The target is an MGMT family protein from Corynebacterium pygosceleis, a relative of the enzymes that repair alkylated DNA. The site in question is made mostly of loops, with helices at its edges, and the binder facing it was a nanobody of 122 residues.

Target sequence: MRRLRRASASIPEGMWASYGDVGAAIGTGARAVGTMLATGAGFTGAHRILRADGTVSEGFRWADDGDDRDPRSLLVAEGVVFTGAGRAARICRMEVDELRALISAPSPPG

Starting nanobody: QVQLVESGGGVVQAGGSLRLSCAASGSFSYIEAGAWYRQAPGNVRRLVAAIRMEDGFTNYEDSVRGRFTISRDNAENTVSLQMNSLKPEDTAIYYCNVEWIYAETRESELSWGQGTQVTVSS

Every structure and binding outcome here was predicted, not measured. Residues are numbered sequentially along each chain, not by an antibody scheme.

At the start, the binder's Ala33, Ala35, Asn97 and Leu110 gathered around the target's Ile91, whose backbone formed a hydrogen bond with the binder's Tyr37. Of the binder's three variable loops, CDR3 held the target's Arg90, CDR1 reached its Thr83, and CDR2 lay along its Gly79, Val81 and Phe82. Each round made replacements in the running best, beginning with this design.

Round 1 put phenylalanine in place of Ser29 in CDR1 and glycine in place of Arg106 in CDR3. Neither old residue had a lasting contact with the target. The predicted outcome was a gain of affinity, and both replacements were carried forward. The new residues also stayed clear of the target, although the binder's Asn59 gained a hydrogen bond to the backbone of the target's Gly14. Any benefit was probably indirect, perhaps through loop shape.

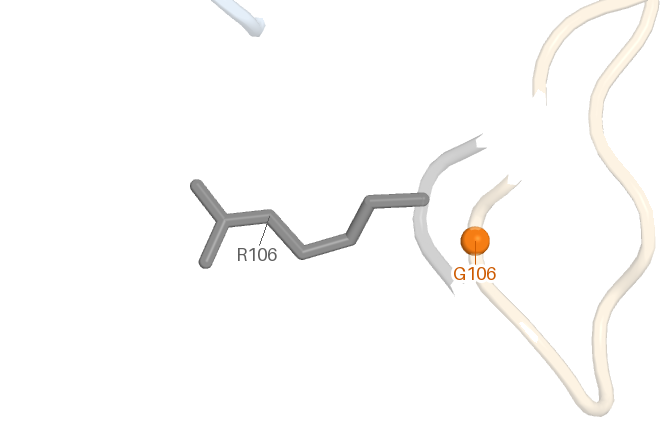
Glycine in place of Arg106, with the old binder laid onto the new pose, the old side chain gray and the new residue orange; target residues, blue in close-ups, are too distant to appear. Each close-up shows one of several predicted models, with close polar atoms joined by dashes; the text follows the consensus of the predictions, so the two can differ.

Round 2 tried phenylalanine in place of Gly34 in CDR1 and tryptophan in place of Val98 in CDR3. Both old residues only grazed the target's Ile91. Next to the running best, this variant was predicted to bind far worse, and no reliable pose emerged. Two large rings may have distorted the neighbouring positions that cradled that isoleucine.

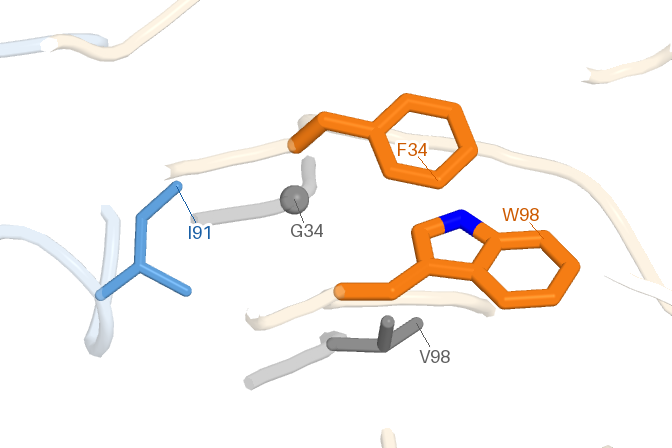
Phenylalanine in place of Gly34 and tryptophan in place of Val98, with the target's Ile91.

Round 3 combined isoleucine in place of Gly34, serine in place of Ala35 and phenylalanine in place of Glu99. The first two sat by the target's Ile91, while Glu99 in CDR3 lay against the target's Arg90 and hydrogen-bonded to its backbone. The call for this trio was that predicted binding went sharply down. The variant could not be placed with confidence. Phenylalanine cannot make the glutamate's hydrogen bond, and serine is a poorer partner for a hydrophobic side chain, but any of the three could have been responsible.

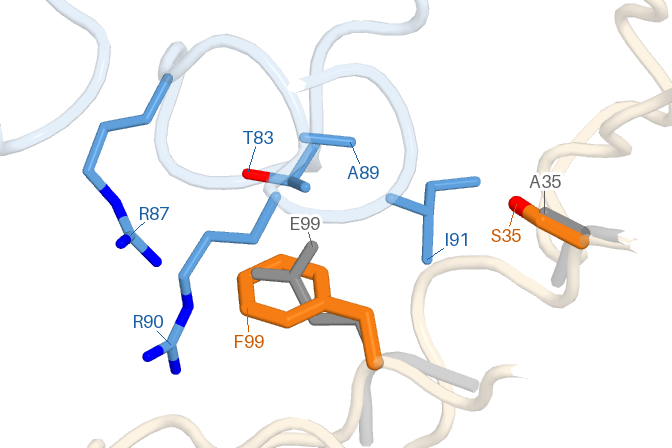
Phenylalanine in place of Glu99 and serine in place of Ala35, laid onto the earlier pose near the target's Ala89, Arg90 and Ile91.

Round 4 brought methionine in place of Phe57 in CDR2 and tryptophan in place of Ser108 in CDR3. The phenylalanine rested on the target's Gly79 and Val81, and the serine hydrogen-bonded to the target's Arg90. Modelled binding after these replacements was much weaker, with no trustworthy pose. Losing a flat packing surface, crowding the arginine, or both could account for it.

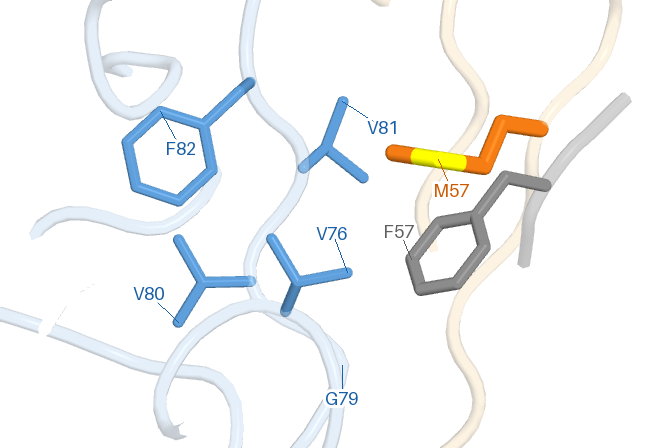
Methionine in place of Phe57, with the target's Val76 and Gly79 through Phe82.

Round 5 put arginine in place of Ile51 and tyrosine in place of Phe57, both in CDR2. Ile51 brushed the target's Ile91, and Phe57 covered the target's Gly79 and Val81. The prediction was a loss of affinity. Arg51 only skimmed the target's Val81, while Tyr57 packed against the target's Val76 and Val81, leaving Gly79. The binder's Arg52 also stopped packing on that Val81, and its Asn59 lost the bond to the target's Gly14. The added charge or hydroxyl may have shifted CDR2.

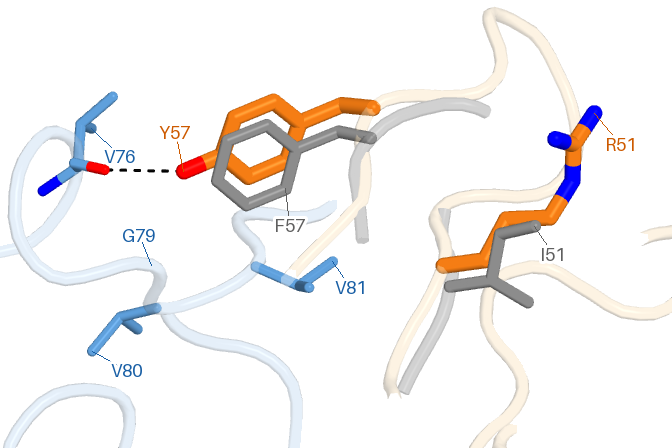
Tyrosine in place of Phe57 and arginine in place of Ile51, with the target's Val76, Gly79, Val80 and Val81.

Round 6 made a single replacement, leucine in place of Ala33, a CDR1 residue that sat against the target's Ile91. Compared with the running best, the leucine variant was expected to bind far worse. It had no convincing pose. Since both side chains are hydrophobic, size was the likely problem: there seemed to be room for a methyl group and little more.

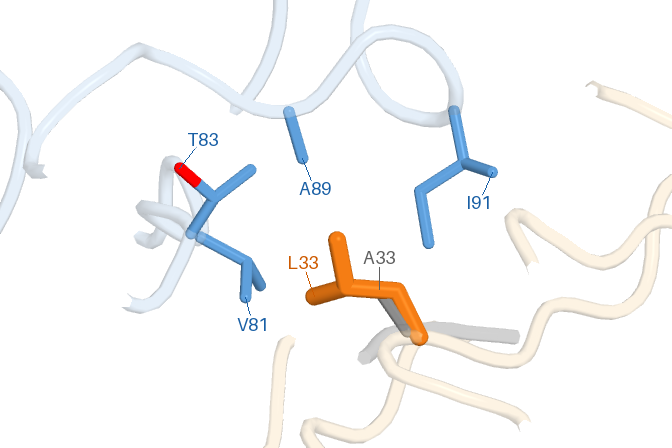
Leucine in place of Ala33, with the target's Val81, Thr83, Ala89 and Ile91.

Round 7 tried alanine in place of Gly34 and isoleucine in place of Val98, both at the fringe of the target's Ile91. Here predicted binding came out roughly flat, and the running best was unchanged. Both new residues still made only glancing contact, and the binder's Asn59 lost its bond to the target's Gly14. These positions apparently accepted an extra carbon each without profiting from it.

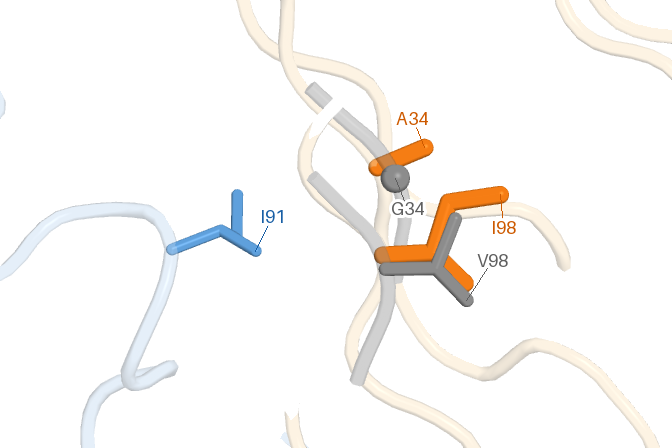
Alanine in place of Gly34 and isoleucine in place of Val98, with the target's Ile91.

Round 8 put serine in place of Arg52 in CDR2. The arginine leaned on the target's Val81 and hydrogen-bonded to the backbone of the target's Phe82. Binding after this replacement was predicted to be stronger, and the variant became the running best. Ser52 scarcely reached either residue, and the bond from the binder's Asn59 to the target's Gly14 disappeared, so the contacts do not explain the gain. Perhaps confining a long, charged side chain had cost more than its interactions repaid.

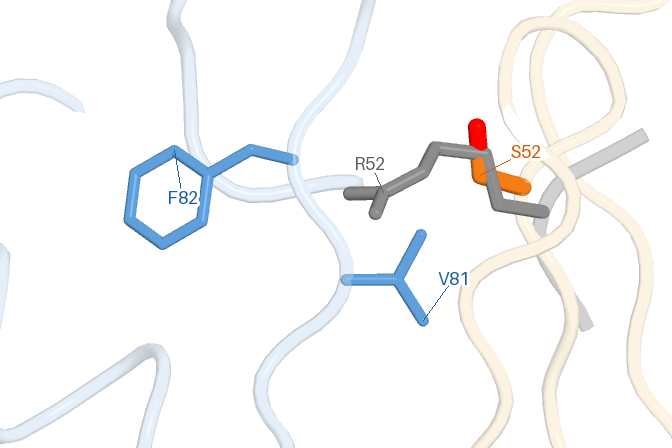
Serine in place of Arg52, with the target's Val81 and Phe82.

Round 9 introduced isoleucine in place of Ala33, lysine in place of Glu54 and tyrosine in place of Leu110. Ala33 met the target's Ile91, Glu54 in CDR2 brushed its Gly84, and Leu110 in CDR3 lay across its Arg90 and Ile91. The computed outcome was a large loss of affinity, without a dependable pose. Crowding at position 33 would fit round 6, though the charge reversal and the tyrosine may have contributed.

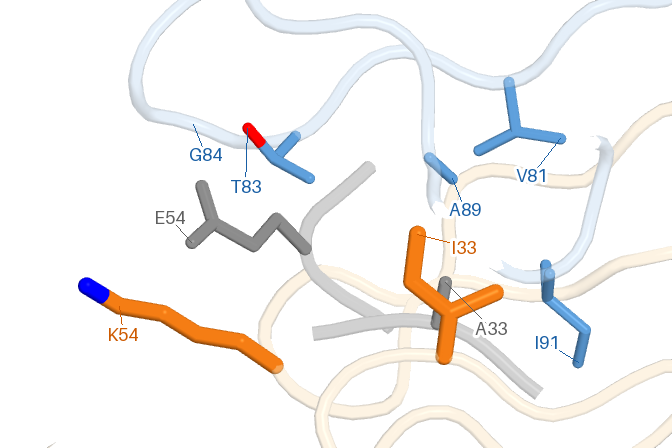
Isoleucine in place of Ala33 and lysine in place of Glu54, with target residues including Gly84 and Ile91.

Round 10 paired isoleucine in place of Ala35 with threonine in place of Asn59. Ala35 touched the target's Ile91, while Asn59 in CDR2 rested on the target's Gly79 and hydrogen-bonded to its backbone. Beside the running best, this variant was modelled as binding far worse, and its position on the target was uncertain. Isoleucine may have overfilled a tight space, and the shorter threonine may have fallen short of the backbone.

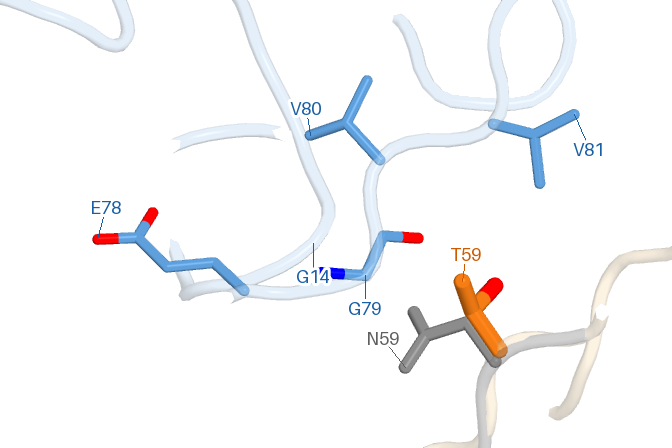
Threonine in place of Asn59, laid onto the earlier pose near the target's Gly14 and Glu78 through Val81.

Round 11 tried phenylalanine in place of Ser52 and methionine in place of Leu110. The serine lightly touched the target's Val81 and Phe82, and the leucine packed against the target's Arg90 and Ile91. The call was a steep drop in predicted binding, with no clear pose. Renewed bulk at position 52 or a more flexible side chain at 110 could have spoiled the fit.

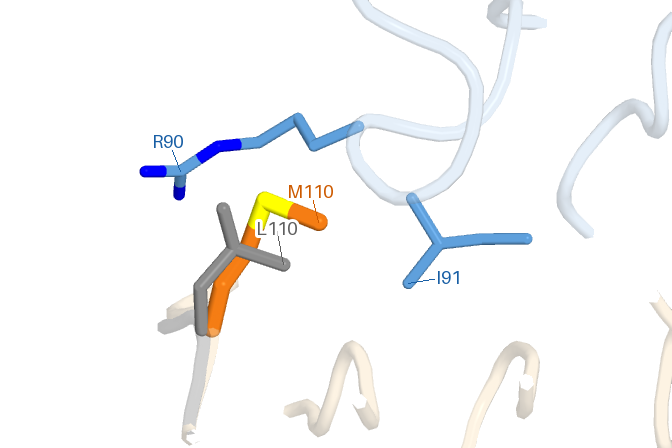
Methionine in place of Leu110, laid onto the earlier pose beside the target's Arg90 and Ile91.

Round 12 put asparagine in place of Ser108, which hydrogen-bonded to the target's Arg90 through both backbone and side chain. Expected binding afterwards was about the same, so the serine stayed. Asn108 kept a side-chain bond to the arginine but lost the backbone one, suggesting that another modest polar residue could do much the same job.

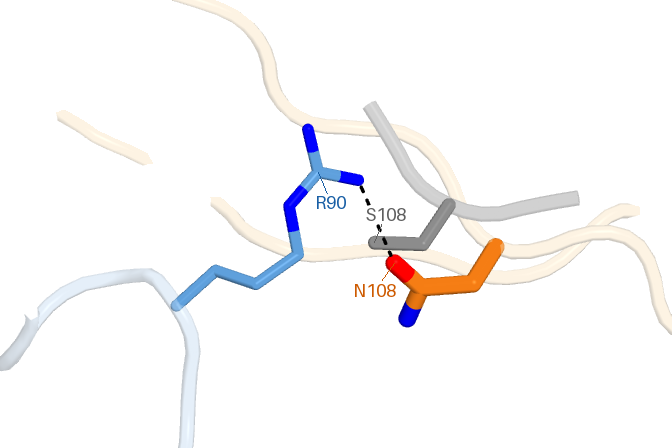
Asparagine in place of Ser108, with the target's Arg90.

Round 13 brought proline in place of Ala33, against the target's Ile91, and aspartate in place of Glu54, just within reach of the target's Gly84. The predicted result was a large loss of affinity, and no pose was credible. Proline restricts the backbone and removes its amide hydrogen, making it a plausible culprit at an already sensitive position, although it was not tested alone.

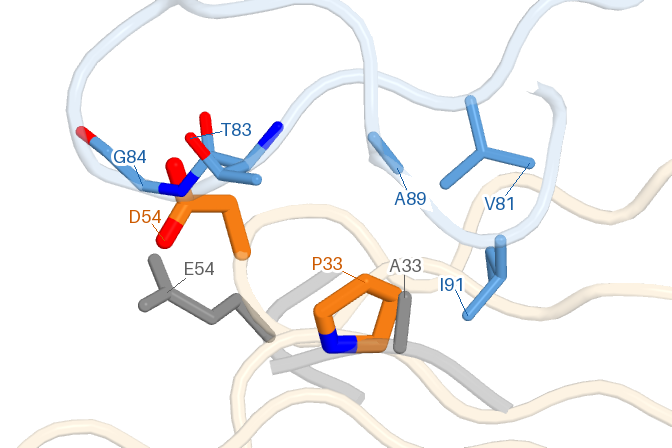
Proline in place of Ala33 and aspartate in place of Glu54, with target residues including Thr83, Gly84 and Ile91.

Round 14 combined isoleucine in place of Ala33, methionine in place of Ser52 and leucine in place of Asn97. Ala33 and CDR3's Asn97 both pressed on the target's Ile91, while Ser52 skimmed the target's Val81 and Phe82. Against the running best, the variant was predicted to bind far worse. It yielded no reliable complex. The added hydrophobic bulk probably did not fit.

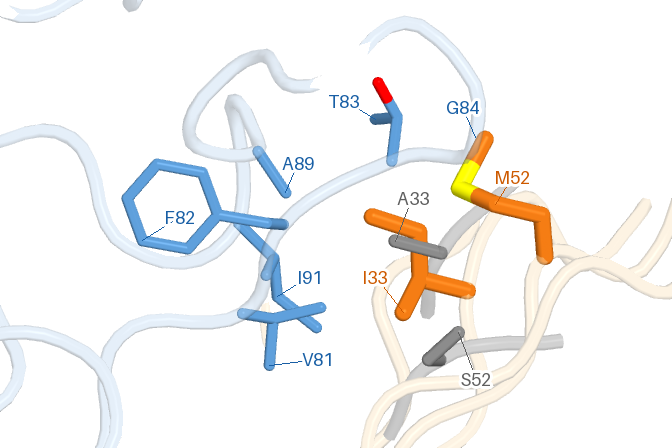
Isoleucine in place of Ala33 and methionine in place of Ser52, with target residues including Val81, Phe82 and Ile91.

Round 15 put aspartate in place of Glu54, tyrosine in place of Glu99 and leucine in place of Glu109. Glu54 grazed the target's Gly84, Glu99 held the backbone of the target's Arg90, and Glu109 in CDR3 just reached that arginine. The computed call was that binding fell a long way, again with no secure pose. As in round 3, an aromatic ring had displaced Glu99, which hinted that its hydrogen bond mattered. Removing negative charge near the arginine may also have hurt.

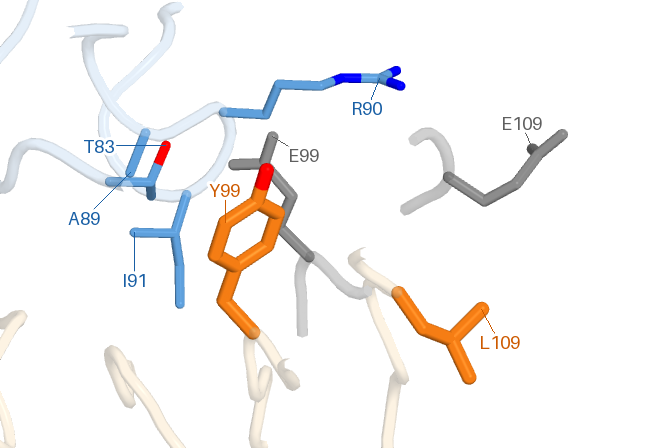
Tyrosine in place of Glu99 and leucine in place of Glu109, with the target's Thr83, Ala89, Arg90 and Ile91.

Round 16 tried aspartate in place of Tyr102, a CDR3 residue with no persistent target contact. Predicted binding after the replacement was essentially the same, and the running best stood. Asp102 made no lasting contact either, which probably explains why so different a side chain mattered so little.

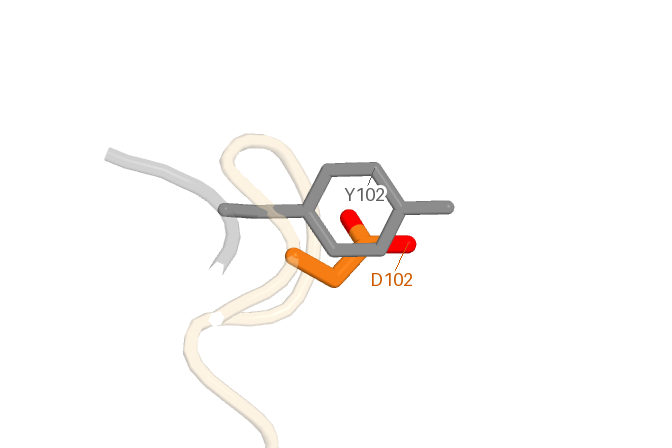
Aspartate in place of Tyr102, with no target residue near enough to draw.

Round 17 combined isoleucine in place of Phe28 in CDR1, aspartate in place of Glu54 and aspartate in place of Tyr102. Glu54 brushed the target's Gly84, and the other two had no stable contact. The predicted outcome was a gain of affinity, and all three replacements were kept. Asp54 now packed against that glycine, while Ile28 and Asp102 stayed off the target. The shorter acid may have fitted the loop more snugly, but it was never isolated, and it had also appeared in rounds 13 and 15, where its companions may have caused the losses.

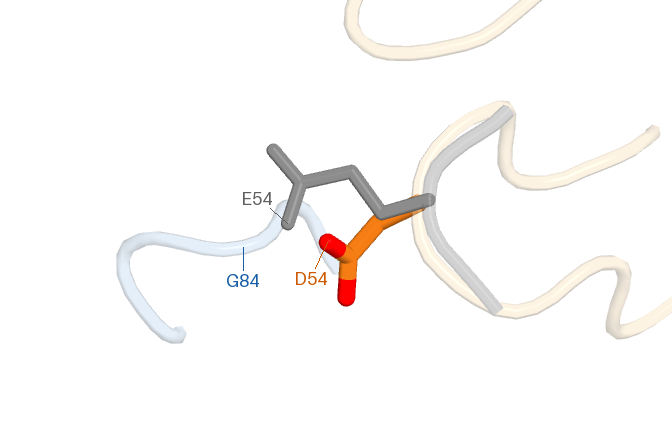
Aspartate in place of Glu54, with the target's Gly84.

That variant was the best overall, carrying Ile28, Phe29, Ser52, Asp54, Asp102 and Gly106. It was predicted to bind far better than the starting design, with moderate confidence in the modelled interface.

Final nanobody: QVQLVESGGGVVQAGGSLRLSCAASGSIFYIEAGAWYRQAPGNVRRLVAAISMDDGFTNYEDSVRGRFTISRDNAENTVSLQMNSLKPEDTAIYYCNVEWIDAETGESELSWGQGTQVTVSS

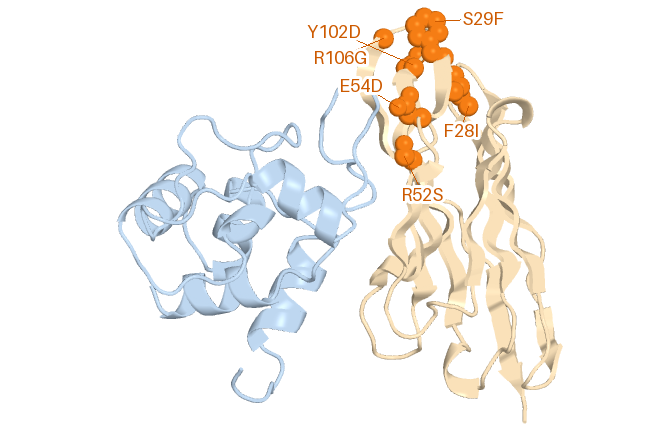
The final complex, with the target pale blue, the binder pale orange and the side chains that differ from the start as orange spheres.

The predictions favor a binder that fits closely around the target's Ile91 and Arg90. For the isoleucine, that means small alanines at binder positions 33 and 35, Asn97 and Leu110 alongside, and Tyr37 bonding to its backbone. For the arginine, it means Glu99 and a modest polar residue, serine or asparagine, at 108. In CDR2, they favor Phe57 over the target's Gly79 and Val81, Asn59 bonding to that glycine, a small serine at 52, and possibly aspartate at 54. The binder's framework completed the modelled interface, with Leu47 on the target's Met15, Val44 on its Glu98, and Arg45 in a salt bridge with its Glu95.

The clearest thing to avoid is extra bulk at binder position 33. Large side chains at 34, 35, 52, 98 and 108, aromatic rings at 99, and replacements of Phe57 or Leu110 also accompanied predicted losses, though only in combinations. Overall, the predictions favor preserving the close-packed centre and making changes around its rim.